Interviewer: The starting design is a 77-residue minibinder against an ArsR family transcriptional regulator from the Terrabacteria group.

The target sequence, possibly one domain of the protein: MTNFKCSLDILNECIPVFEMLKDRQRQQILVHLTEKGPLTVNEIVELSDLSRPAISHHLKLLLQSDLVTFNKIGTQRIYRAVLQPSILKLQELVDSLQRDL

The starting design: MSKSKKAILKKFSKKFRYEYNKQYGDYENFDDEDVIDEAYDLAIDLAEELAEELEEELDEDYFQLADDAVKEFRRRR

In silico complex, binder last:
């Protein structure tokens, strides 16, 4: 039987996702990537009111948390959102909490 | 900005030039977007290190510092 300690372990695994998604600027970057598809760094900067280094900072954090990835095509990095693994983890948390509470 | 903070910020551009040249050796063409992306990645990494060293949050002052360092380095090349 699932117990609350298991739900807390799943919650701890979700915390990095929550930390990334709570920032409004990272939310907007992810929205652009999901709505417009893959984008270069310059295209993300053009859609944002943030500076180029600020965009680079947020993309680094999203990349480290596996919420985005990029491929190099020629001389460009093309970023895209990778949300499905995080969605599945969040669903696992909800399912576990519903069983335990 | 205080005198000591201005001195630290002035040294930032020098550190960026040092680290860039150490990592890449020969100067690359800054018309290449990948080279520009790499330069900004390095500049923001160094700005994060500086903010941590000074026990400050990474904010717009640090983003501007990084942006200025890359732009100055490109201008000199």
């Amino acid at each position: 039987m699932t117990n609350f300690k298991c739900s807390l372990d799943i919650l701890n695994e979700c915390i990095p996702v929550f930390e990334m998604l709570k920032d409004r600027q990272r939310q907007q970057i992810l929205v652009h990537l999901t709505e417009k598809g893959p984008l270069t760094v310059n295209e993300i900067v053009e859609l944002s009111d943030l500076s180029r280094p600020a965009i680079s900072h947020h993309l680094k954090l999203l990349l480290q948390s596996d919420l985005v990835t990029f491929n190099k095509i020629g001389t460009q990095r093309i970023y895209r959102a990778v949300l499905q693994p995080s969605i599945l983890k969040l669903q696992e948390l909800v399912d576990s909490l519903q069983r335990d509470l | 900005m205080s005198k000591s903070k201005k001195a630290i910020l002035k040294k930032f551009s020098k550190k960026f030039r040092y680290e860039y040249n150490k990592q890449y050796g020969d100067y690359e063409n800054f018309d290449d977007e990948d080279v520009i992306d790499e330069a900004y990645d390095l500049a923001i990494d160094l700005a994060e290190e500086l903010a941590e060293e000074l026990e400050e949050e990474l904010d717009e002052d640090y983003f501007q510092l990084a942006d200025d360092a890359v732009k100055e380095f490109r201008r000199r090349r």

How does it sit?

Designer: Mainly through its acidic second helix. Binder D34, D37, E38, D41, D45 and E48 form salt bridges across the target's R52, K60, K72 and R77, while binder D32 to D34 lie against target T75 and Q76. Binder Y40 rests on target R52 and P53, and I44 on target H57. From the third helix, F63 covers the target's P53, A54 and H57. All structures and outcomes here come from computer prediction, not from experiment.

Interviewer: What does Y40D do?

Designer: It is predicted to destabilize the complex greatly. The tyrosine, in the binder's second helix, lies against target R52 and P53; with aspartate, no reliable pose emerges. Losing the ring's broad surface may be too costly in this setting, but there are no new contacts to check that against. The starting design remains the parent, the best so far, on which each variant is built.

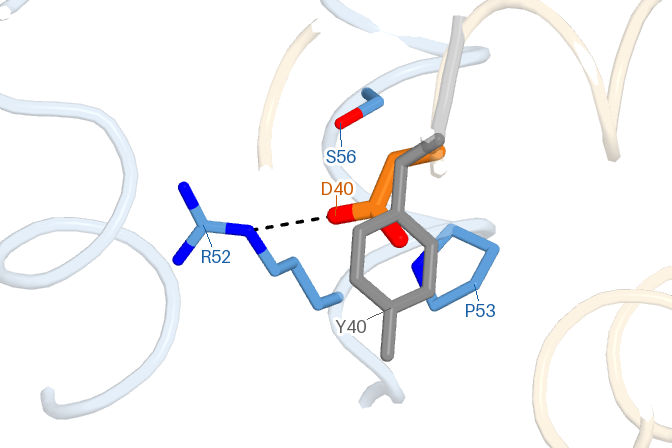
Y40D near target R52, P53 and S56, with the old side chain gray, the new one orange and target residues blue. Here and below, any dashes link polar atoms that lie close in one sampled model; the text follows the consensus of the predictions, so the two can differ.

Interviewer: And A66V, in the third helix?

Designer: The predicted effect is positive. Both alanine and valine touch target P53, but valine offers more nonpolar surface, which probably suits the proline ring. Elsewhere, binder E38 gains a salt bridge to target K72, and binder D34 loses its bridge to target R77. A66V joins the parent.

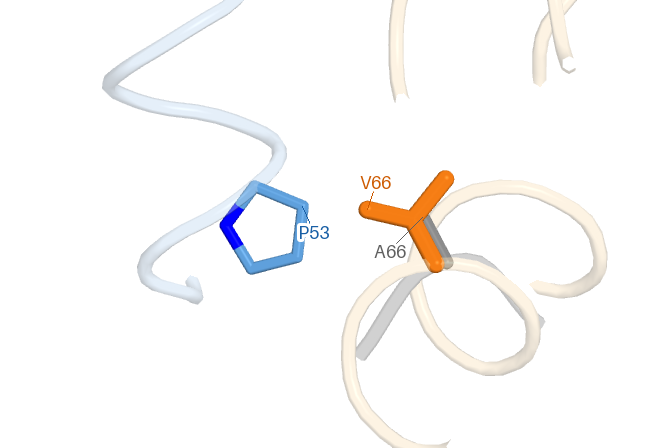
A66V beside target P53.

Interviewer: What about D45N+E48Y?

Designer: The pair is predicted to destabilize the complex. Both second-helix acids form salt bridges with target K60 in the parent. Asparagine can still hydrogen-bond to that lysine, and tyrosine lies against it while keeping a hydrogen bond to target H57, but neither is charged. The lost charge pairing is a likely cause, though I can't divide the blame. Neither replacement is kept.

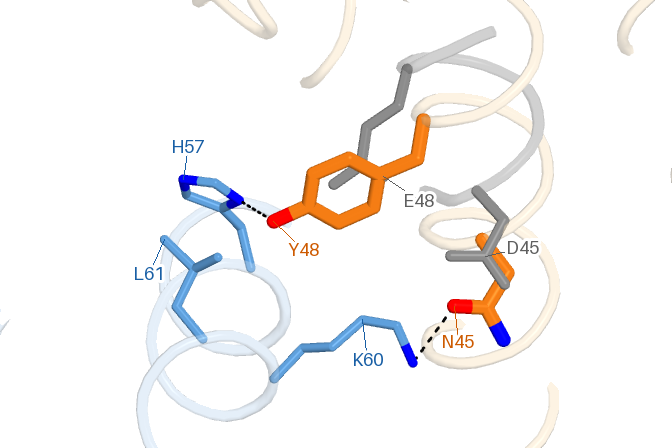
D45N+E48Y with target H57, K60 and L61.

Interviewer: How does E33Y+E48Y compare with the parent?

Designer: Its predicted effect is negative. Binder E33 hydrogen-bonds to target N42, Q76 and the T75 backbone, whereas Y33 finds no lasting partner. Y48 keeps hold of target H57 but gives up the K60 salt bridge, even as binder D41 picks one up. Either replacement could be responsible, and the parent stays as it is.

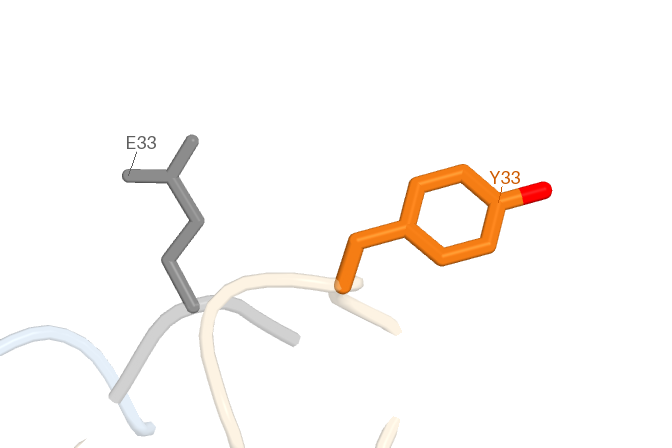
E33Y, with the old binder laid onto the new pose and no target residue near enough to draw.

Interviewer: What happens with D37Q+L58K?

Designer: A large destabilization is predicted. Binder D37 pairs with target R52 and touches V41 and R77. Neutral glutamine loses the salt bridge and reaches the target's S56 backbone instead. In the binder's loop, L58 leans on target H57, a contact lysine doesn't maintain. Binder E33 also trades its hydrogen bonds to target N42 and Q76 for a bridge to R52, suggesting that this end of the helix shifts. Both replacements are dropped, their separate effects unknown.

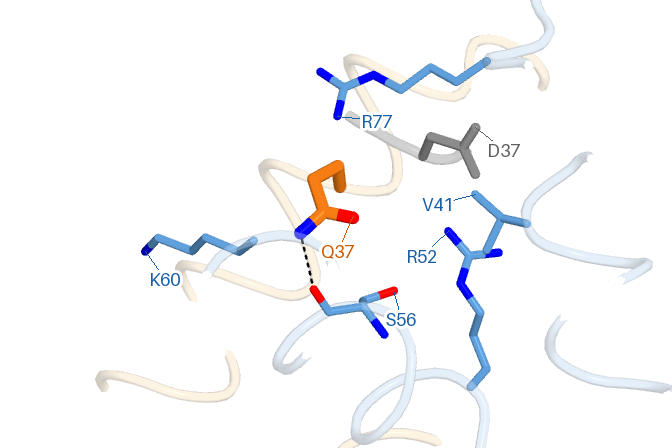
D37Q among target V41, R52, S56, K60 and R77.

Interviewer: What does I44V give?

Designer: It is predicted to stabilize the complex substantially. In the current parent, this second-helix isoleucine touches only target P53. Valine, one carbon smaller, meets P53, S56 and H57. Binder E48 also settles against target H57, and binder E60 reaches target L50 and the S51 backbone, although a few contacts elsewhere disappear. My inference is that the smaller side chain lets the helices sit more snugly. I44V is carried forward.

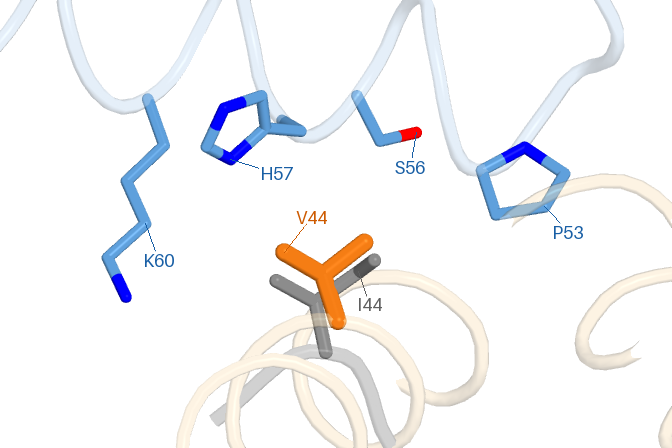
I44V with target P53, S56, H57 and K60.

Interviewer: And E48L+F63A?

Designer: The predicted effect is strongly negative. In the parent, E48 engages target H57 and K60, and F63 spreads over target P53, A54 and H57. Leucine cannot make glutamate's polar bonds, and alanine has little of phenylalanine's surface. The variant has no dependable pose, so I can't say which loss matters more. It is set aside.

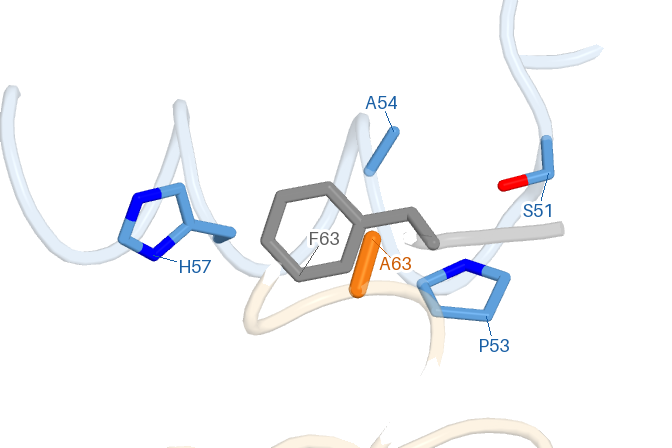
F63A facing target S51, P53, A54 and H57.

Interviewer: How does Y40V fare?

Designer: It is predicted to destabilize the complex markedly. Valine touches target R52 and P53, as tyrosine does, but binder V44 loses target S56, D37 no longer lies against target R77, and E60 loses its hydrogen bond to target S51. Perhaps valine gives up the ring's surface without offering a polar interaction in exchange. The parent keeps Y40.

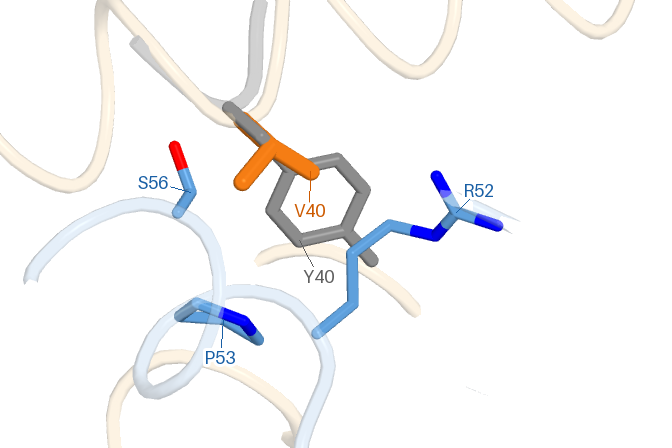
Y40V near target R52, P53 and S56.

Interviewer: What about D32Y+Y40D?

Designer: Together they are predicted to stabilize the complex. Position 32 has no persistent contact with the target as either aspartate or tyrosine. D40 lets go of target P53, but forms a salt bridge with R52 and a hydrogen bond to S56. Binder I36 also reaches target R52, and D37 bonds to the target's R77 backbone. Y40D alone has a strongly negative predicted effect in the starting design, so its surroundings, now including V44, V66 and Y32, seem to matter. This variant can't apportion the credit, and both replacements enter the parent.

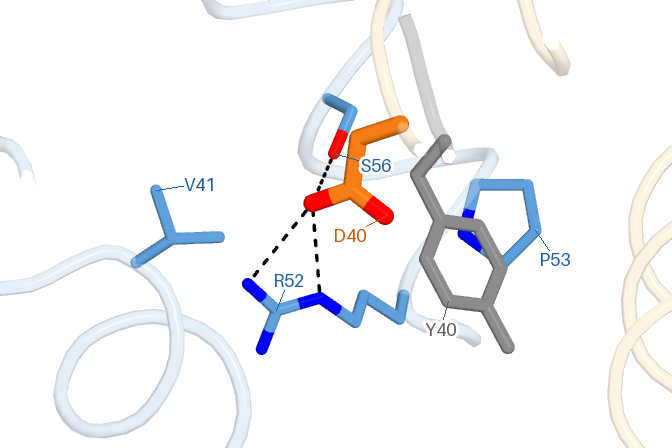
Y40D with target V41, R52, P53 and S56.

Interviewer: What does E60M do in the binder's third helix?

Designer: The predicted effect is essentially neutral. Glutamate and methionine both rest on target L50. A nonpolar side chain might seem a better match for leucine, but glutamate's own carbon chain may already supply what this contact needs. The parent retains E60.

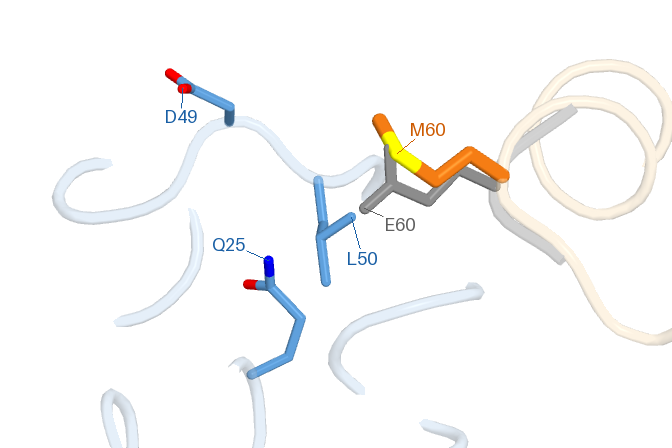
E60M near target Q25, D49 and L50.

Interviewer: And V66I?

Designer: Predicted stability is about unchanged. Isoleucine sits on target P53 just as valine does. Given the earlier gain over alanine, valine seems large enough to cover the proline, leaving little for another carbon to add. V66 stays.

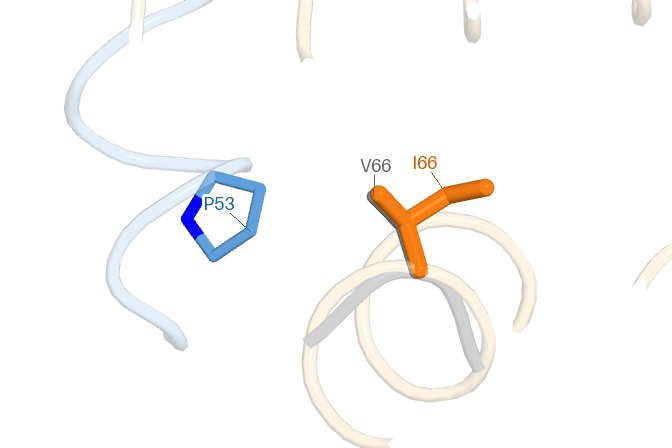
V66I beside target P53.

Interviewer: What comes of E48N?

Designer: It is predicted to destabilize the complex. Glutamate hydrogen-bonds to target H57 and forms a salt bridge with K60, while the shorter, neutral asparagine only grazes H57. Binder V44 also slips off target P53. With just one replacement here, I infer that position 48 benefits from glutamate's reach and charge, so the parent keeps it.

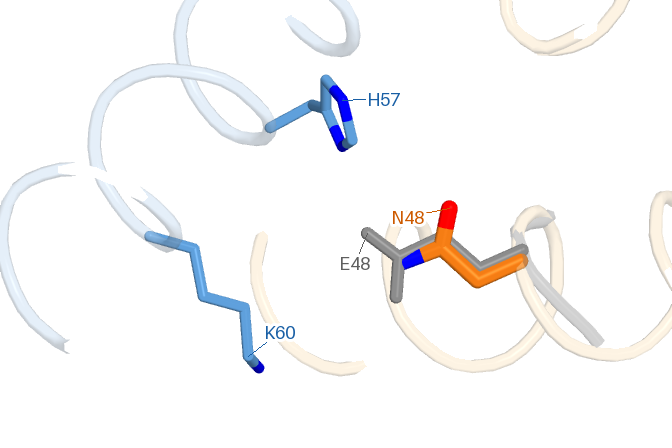
E48N with target H57 and K60.

Interviewer: How about Q64T?

Designer: No real change is predicted. This third-helix position only brushes target S51, whether it holds glutamine or threonine, so it probably contributes little either way. The replacement isn't adopted.

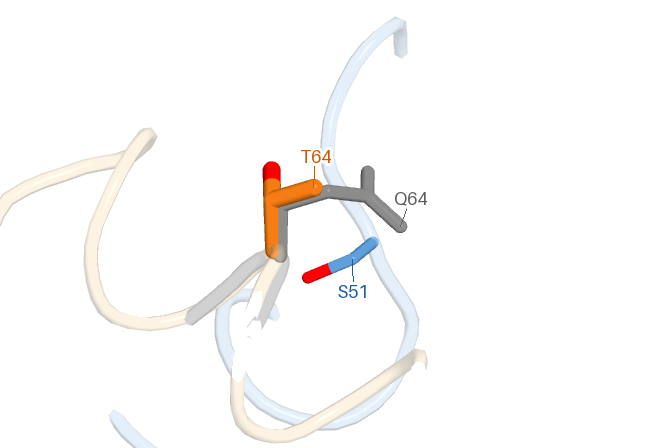
Q64T near target S51.

Interviewer: What is the result of E48L+F63L?

Designer: The complex is predicted to be much less stable. L48 loses the polar bonds to target H57 and K60, and hardly reaches the histidine. L63 still covers target P53 and A54, but not H57. Both replacements therefore withdraw from that histidine, and binder L58 moving onto it apparently doesn't compensate. Their individual shares are unresolved, and neither is kept.

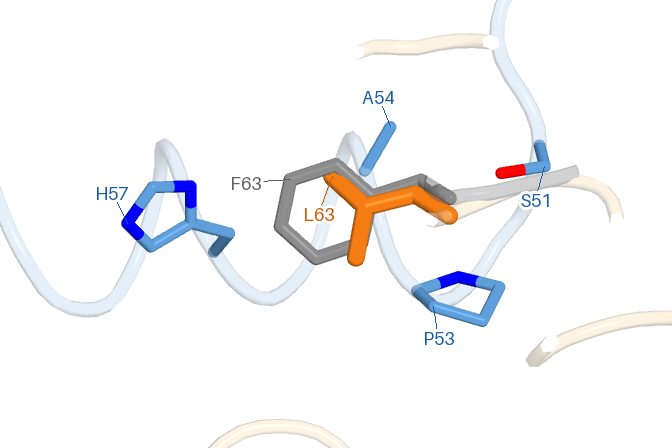
F63L facing target S51, P53, A54 and H57.

Interviewer: What does D40Y do in this parent?

Designer: The predicted effect is negative. Tyrosine regains target P53 but gives up the salt bridge to R52 and the hydrogen bond to S56, and binder I36 loses R52. Because Y32 is present in both designs, this isolates position 40: in these surroundings aspartate is favored, plausibly for those polar bonds. The contacts don't reveal why the starting design responds so differently. D40 remains.

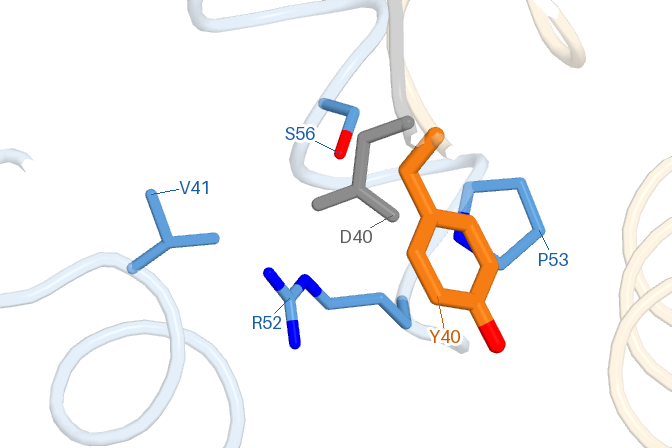
D40Y with target V41, R52, P53 and S56.

Interviewer: And F63I?

Designer: It is predicted to destabilize the complex severely. Phenylalanine spans target P53, A54 and H57, and with isoleucine the binder has no trustworthy placement. Isoleucine is also hydrophobic, so the ring's size and flat shape probably matter, which fits the paired variants carrying alanine or leucine here. The parent keeps F63.

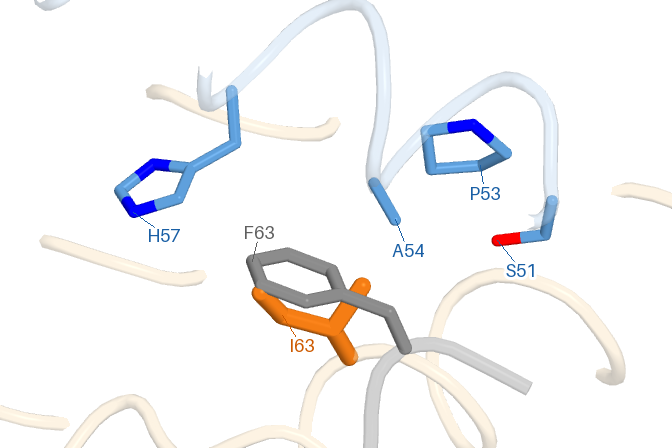
F63I facing target S51, P53, A54 and H57.

Interviewer: Which design is best overall?

Designer: The one carrying D32Y+Y40D+I44V+A66V. It has a confidently modelled interface and is predicted to form a far more stable complex than the starting design.

Its sequence: MSKSKKAILKKFSKKFRYEYNKQYGDYENFDYEDVIDEADDLAVDLAEELAEELEEELDEDYFQLVDDAVKEFRRRR

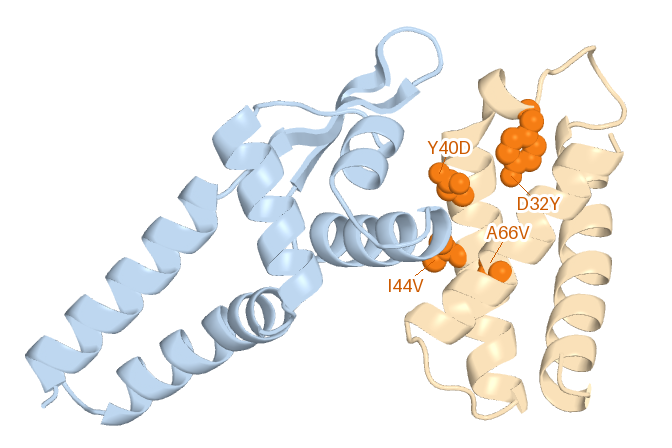
The whole final complex, with the target pale blue, the binder pale orange and side chains that differ from the start as orange spheres.

Interviewer: So what does this target want from a binder?

Designer: The predictions favor a closely fitted nonpolar patch bordered by acids. Over target P53, A54 and H57, they favor phenylalanine at binder position 63, with valine rather than isoleucine at 44 and valine or isoleucine at 66. Along the second helix, binder D37 and D40 pair with target R52, E38 with K72, D41 with R77, and D45 and E48 with K60. Among those acids, only positions 40 and 48 are tested singly, and aspartate at 40 is favored only alongside the other retained replacements. Binder positions 60 and 64 tolerate the alternatives tried, and Y32 has no demonstrated role.

The predictions argue against removing the ring at 63, putting valine at 40, or neutralizing the acids that face target K60. They also warn against assuming that a replacement behaves the same way once its neighbors change.